Engineer: The target is a thioredoxin family protein from Deinococcus: MKKILPAVLFSTVLLVSSQPLAAQLTYDSSHDPWKDFSIAQKEAKLKKLNILIDIGGDWCIDCRHLDEFFNSNTQLKDYLLKSFIVLKVYEGSERDNSDFLSQLPRTGWVPSLFVVRADGKILEVMDARKLAAGNTYDPKKMQAFLSKWGLKK

The starting minibinder is: EEELEEEIEEIEEELEAMPPEQRKKNYKARYQIKAEIRKKMEEEGLGDLPIEEKYKILLKRFLRELRKLKKSQ

Backbone model:
């Protein structure tokens, strides 16, 4: 009876170690975007997917609206997550990410979306204003943008 | 909007032409200016306006702050 503990310990360790490191799904100001991008490139190459870089912050209401948009459009969210290595990068005053951000074409707005090939080539710059519908986003425009660079049927 | 974007672009080009250390400081300042403007717009109750209307307000306020930043050089 005292020799059954290994299965519980192994399960606990596996759960802790199973946290995804290949994509950053929050605007976390404690993360190094260079490190996160390097991980995203490895995963993009392995899975033969493009990277979708999402620049913003939780301080930004339109960035929160983008998250709410995808949470309200679950089929589109599923397609996003299947088709891209998603990398959110924090922009704001809590962490100076300007060394990373300066490598991207300038936009006048956040959120900003960048489609990047696994080798780092920027394929498209998408100012989120082009995807706008009022104070949120247009499902048809978002679908067209994502399907241009995402998985084909 | 096009006139505001053109003047913003001109000022940003001038700031980018400065020596590397000043260029880096100006880049950080511009990020902070944009974030503070948008924070104030939310505090003023403008957060739920259509995105294009908020962009027009941002452009006007950002240009005003860029002119101050340029003068402080």

Analyst: Every structure and change in binding discussed here is predicted, not measured.

Engineer: What do Y31→H and P50→S do together in the binder?

Analyst: The mutant ranks worse. In helix 2, histidine keeps target E91 but trades L101 for G92 and S93. Serine still meets target G134, while nearby binder D48 loses its hydrogen bond to the target N135 backbone. Either substitution could be responsible.

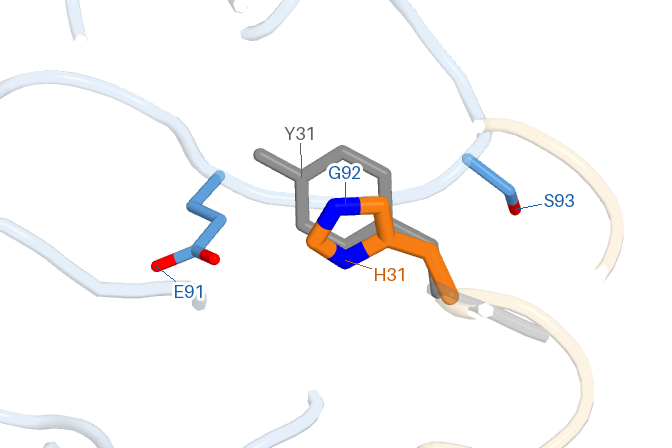
Y31→H near target E91, G92 and S93, with the old binder overlaid on the new pose, the old side chain gray, the new orange and the target blue. Only one of the repeated predictions is pictured each time, with dashes for its possible hydrogen bonds; some don't hold up in repeat predictions, and the text doesn't count them.

Engineer: And D48→K, in the loop?

Analyst: The modelled interaction gets much weaker. Aspartate hydrogen-bonds to the backbone of target N135, whereas lysine only grazes that residue. A short, acidic side chain seems to suit this spot.

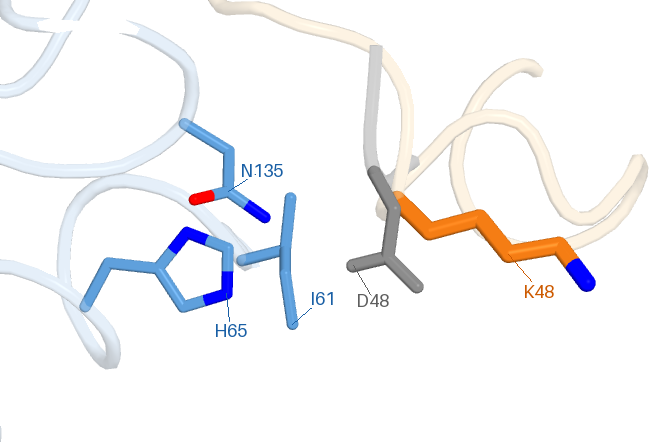
D48→K with target I61, H65 and N135.

Engineer: What about P50→K?

Analyst: The calculation disfavors it. Lysine still lies against target G134, but the bond from binder D48 to target N135 disappears. Proline's rigid ring may hold the loop in position.

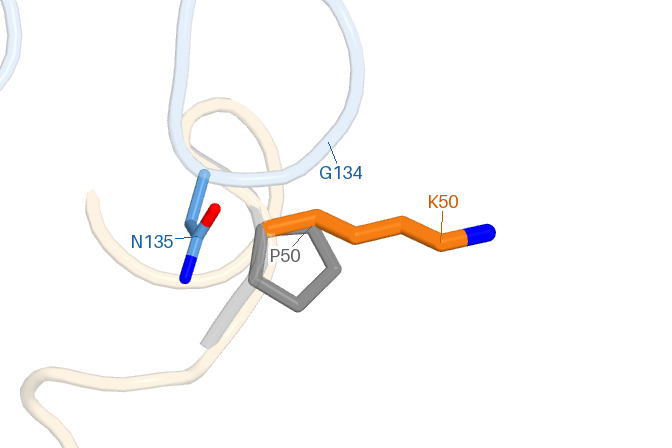
P50→K beside target G134 and N135.

Engineer: How does R30→L with G47→L fare?

Analyst: It ranks worse, despite removing a positive charge near target R106. L30 finds no lasting partner, and L47 brushes target I61 but not H65, which glycine also skims. Binder I51 shifts from target W109 to T136. The loop may need glycine's flexibility, though neither substitution is isolated.

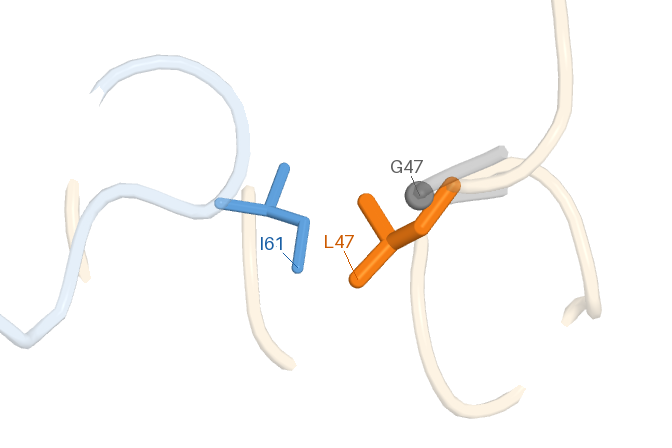
G47→L near target I61.

Engineer: What happens with K54→T, in helix 3?

Analyst: Predicted binding falls sharply. Lysine forms a salt bridge with target D62, which the short, neutral threonine hardly reaches. New contacts from binder K34 and F62 to target W109 apparently cannot compensate.

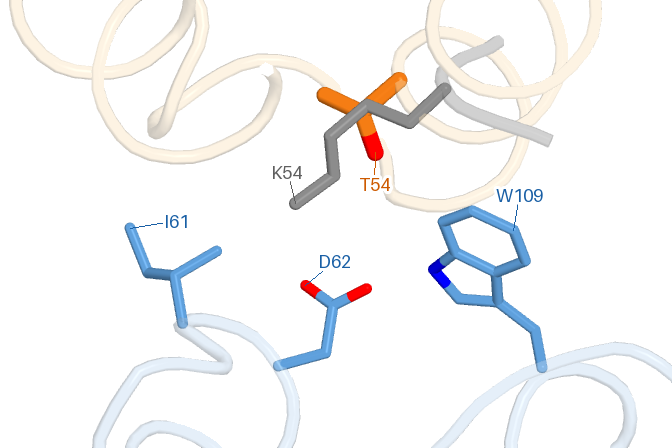
K54→T with target I61, D62 and W109.

Engineer: And P50→L?

Analyst: It is strongly disfavored by the calculation. Proline rests against target G134, but with leucine the binder cannot be placed reliably, so no new contacts can be read.

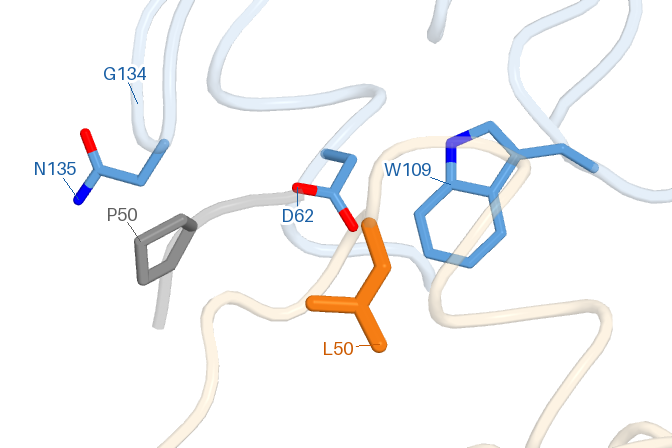
P50→L overlaid on the lead's pose, with target D62, W109, G134 and N135.

Engineer: What does E16→Q do in helix 1?

Analyst: The mutant ranks far worse. Glutamine is similar in size but uncharged, and the salt bridge to target R106 vanishes. Binder D48 also loses its bond to target N135, so the cost may extend beyond the charge pair.

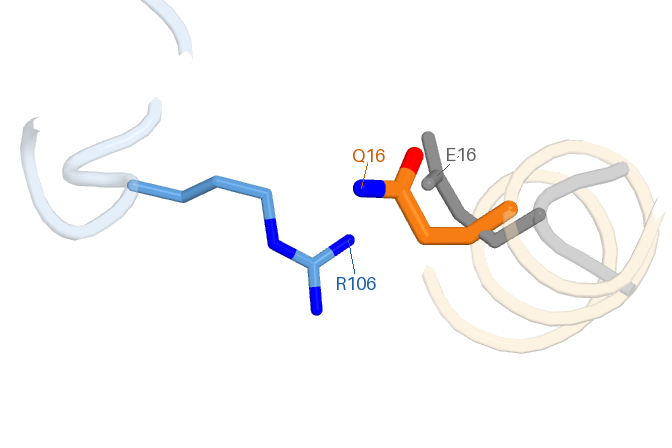
E16→Q near target R106.

Engineer: How about P50→Y?

Analyst: The modelled interaction is far weaker. The snug proline contact with target G134 gives way to an uncertain binding arrangement. Polar, charged, aliphatic and aromatic replacements all fare worse here, suggesting that proline's backbone constraint matters.

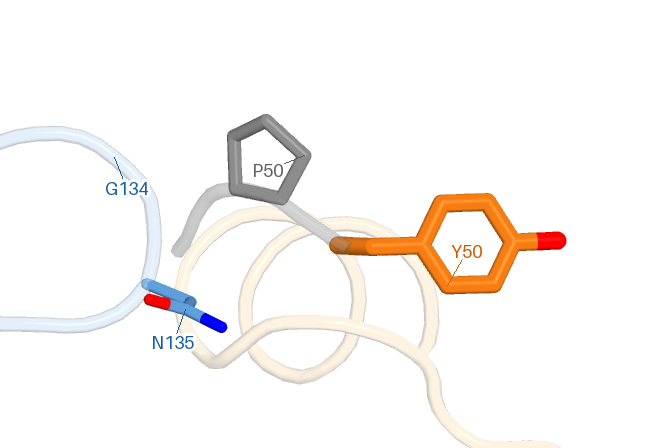
P50→Y overlaid on the lead's pose, with target G134 and N135.

Engineer: And Y27→I, in helix 2?

Analyst: The calculation favors it, and it becomes the current lead. Tyrosine lies against target S98 and S102, while isoleucine only skims S98. These reduced contacts do not explain the gain.

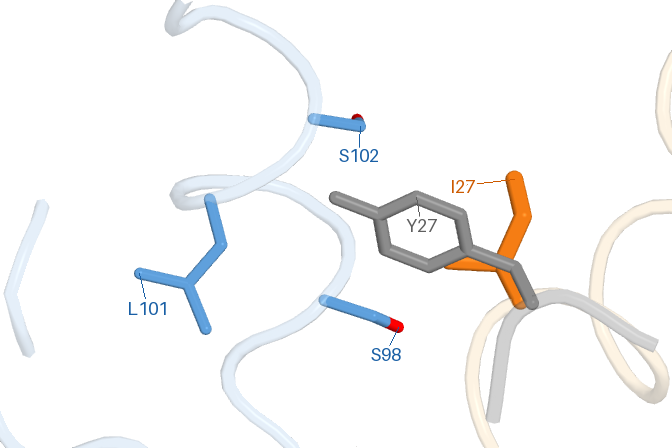
Y27→I with target S98, L101 and S102.

Engineer: What about E36→W with R38→S?

Analyst: That ranks far worse, with no dependable placement of the binder. E36 has no regular target partner, but R38 leans on target W59 and W109, pairs with D62 and hydrogen-bonds to the V110 backbone. Serine may be too small there, although the added tryptophan could also be responsible.

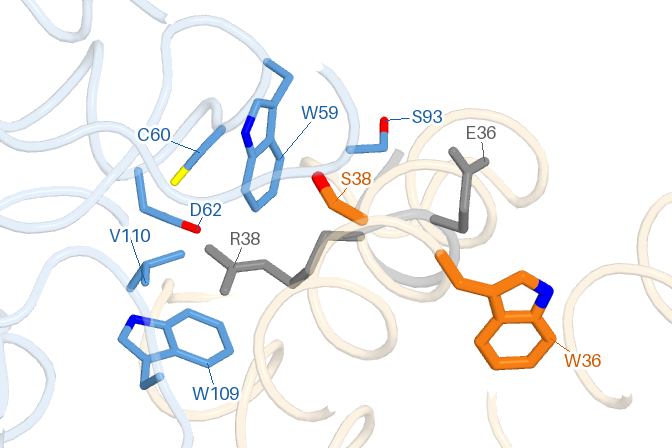
R38→S and E36→W overlaid on the lead's pose, with target W59, C60, D62, S93, W109 and V110.

Engineer: How does Y55→R fare in helix 3?

Analyst: Predicted binding weakens greatly. Tyrosine sits against target W109 and R129, and the mutant has no trustworthy pose. In this background, another positive charge near R129 may be hard to accommodate.

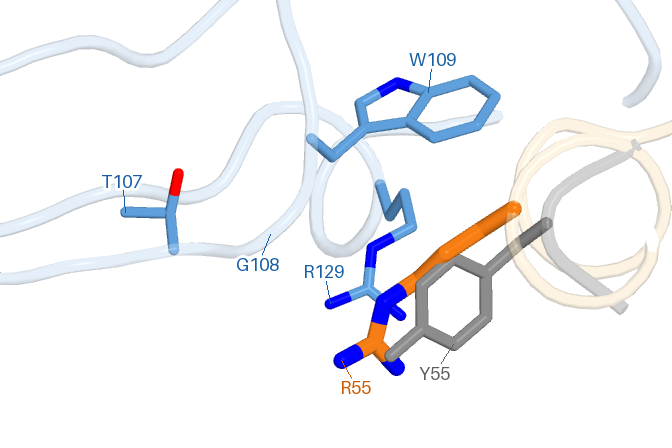
Y55→R overlaid on the lead's pose, with target T107, G108, W109 and R129.

Engineer: And R38→Q?

Analyst: The modelled interaction gets stronger, making this the current lead. Glutamine gives up target D62, W109 and V110, keeps W59, and settles against I61, hydrogen-bonding to its backbone. Binder K34 gains target W59, and binder Y31 moves from target S98 and L101 to G92 and S93. The shorter, neutral side chain may let helix 2 seat better.

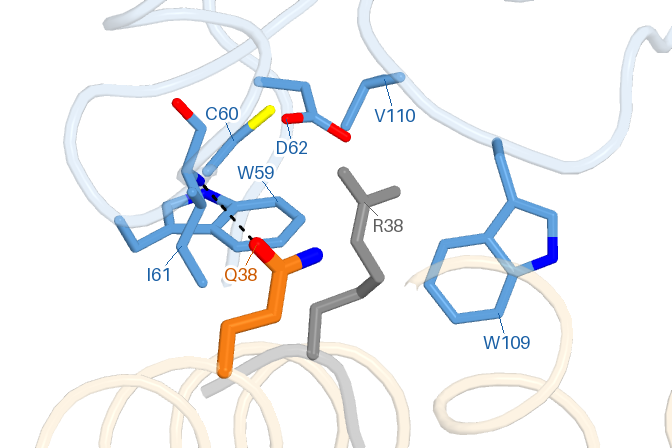
R38→Q with target W59, C60, I61, D62, W109 and V110.

Engineer: What does E42→A do?

Analyst: It ranks worse. Glutamate rests on target I61 and forms a salt bridge with R64, and alanine does neither. The recent gains at binder Y31 and K34 also disappear, so E42 may help position the helix.

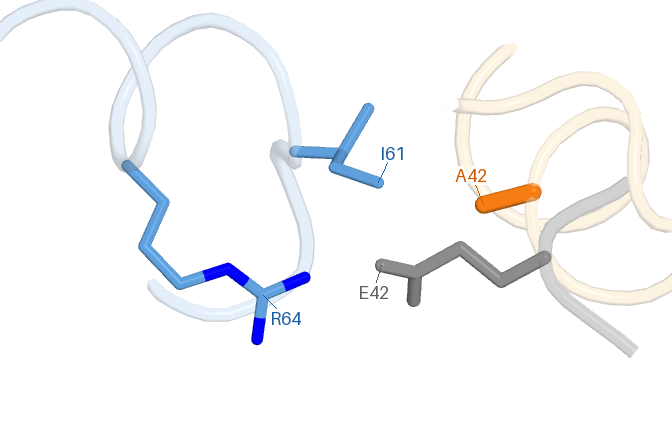
E42→A near target I61 and R64.

Engineer: What about K34→W with K54→Y?

Analyst: The pair is disfavored by the calculation. W34 keeps target W59 but loses W109, while Y54 keeps target I61 but loses the D62 salt bridge. That echoes K54→T, though the blame cannot be divided here.

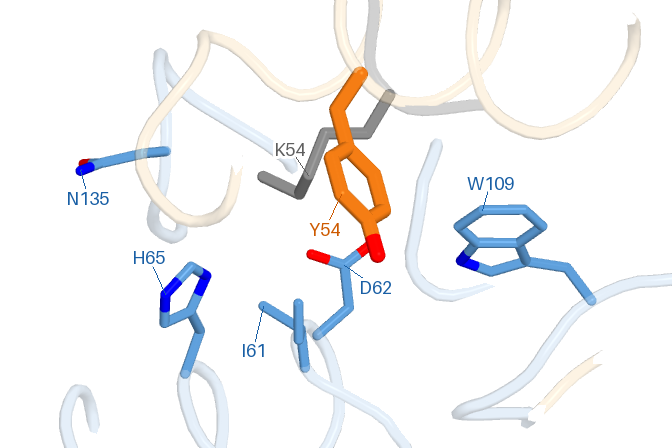
K54→Y with target I61, D62, H65, W109 and N135.

Engineer: And I27→R with Y55→R?

Analyst: This mutant ranks better and becomes the current lead. R27 hydrogen-bonds to target S98, which isoleucine scarcely reaches, and binder Y31 gains a hydrogen bond to target E91. Like tyrosine, R55 lies against target W109 and R129, despite sharing the latter's charge. Y55→R fares badly earlier, so its effect seems to depend on context, which now includes Q38 and R27.

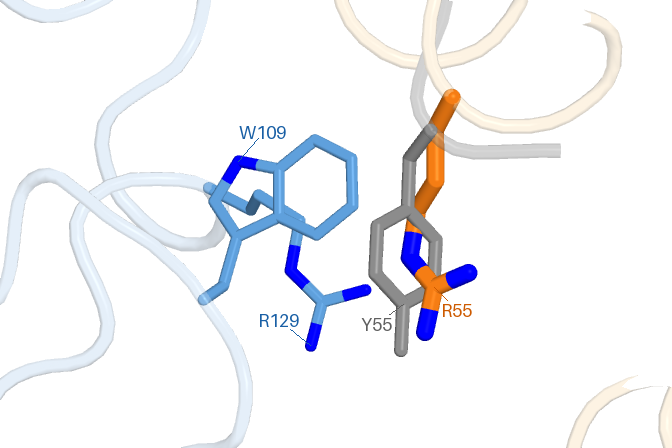
Y55→R beside target W109 and R129.

Engineer: How do L49→I and L58→Q fare together?

Analyst: The calculation favors them, and both join the current lead. Position 49, in the loop, still only brushes target N135. In helix 3, glutamine keeps leucine's contact with target W109 and adds a hydrogen bond. Binder E5 and E9 gain salt bridges to target R129 and R106, respectively, while the new bonds from R27 and Y31 drop out. Q58 is a plausible contributor, but is not isolated.

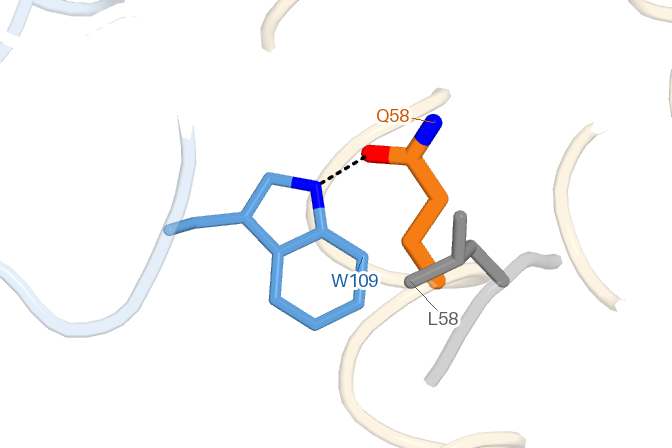
L58→Q beside target W109.

Engineer: And D48→L?

Analyst: The modelled interaction becomes much weaker, and the pose is uncertain. Aspartate here hydrogen-bonds to target H65 and the N135 backbone, which leucine's side chain cannot do. As with lysine, the loop probably loses an anchor.

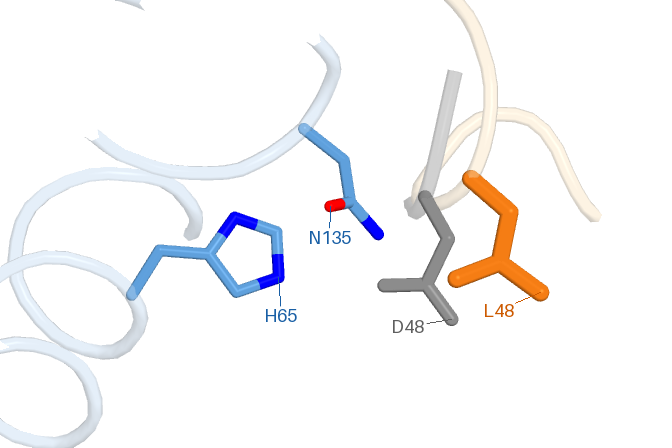
D48→L overlaid on the lead's pose, with target H65 and N135.

Engineer: Which design is best overall?

Analyst: The one carrying Y27→R, R38→Q, L49→I, Y55→R and L58→Q. It ranks far better than the start, with a confidently predicted interface: EEELEEEIEEIEEELEAMPPEQRKKNRKARYQIKAEIQKKMEEEGLGDIPIEEKRKIQLKRFLRELRKLKKSQ

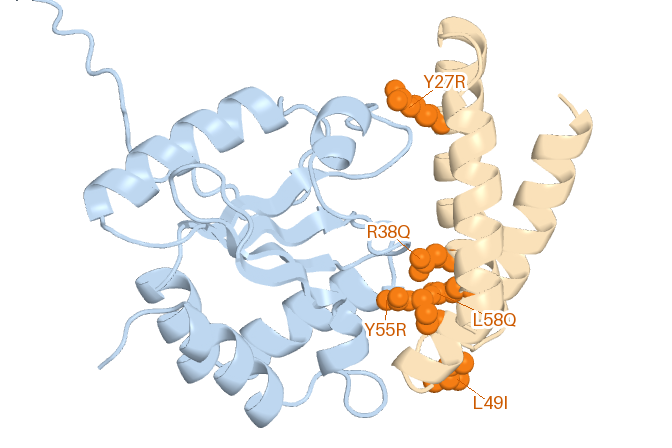
The final complex, with the target pale blue, the binder pale orange and the changed side chains as orange spheres.

Engineer: What does this target want from a binder?

Analyst: The predictions favor a loop with D48 bonding to target H65 and N135, rigid P50 against G134, and hydrophobic I51 nestled beside A132 and Y137. They favor complementary charges: binder K54 with target D62, binder E42 with target R64, and helix 1 glutamates facing target R106. E16 matters when tested, although E9 and E12 make those bridges in the final model.

Around target W59, I61 and W109, they favor side chains that combine close contact with hydrogen bonding, such as Q38 and, less certainly, Q58. Binder R27 finishes paired with target D96 and D99, and binder R55 with target D127, but these arginines are favored only as a pair. The calculations argue against replacing D48 or P50, neutralizing E16, E42 or K54, or assuming that a substitution behaves alike in every background.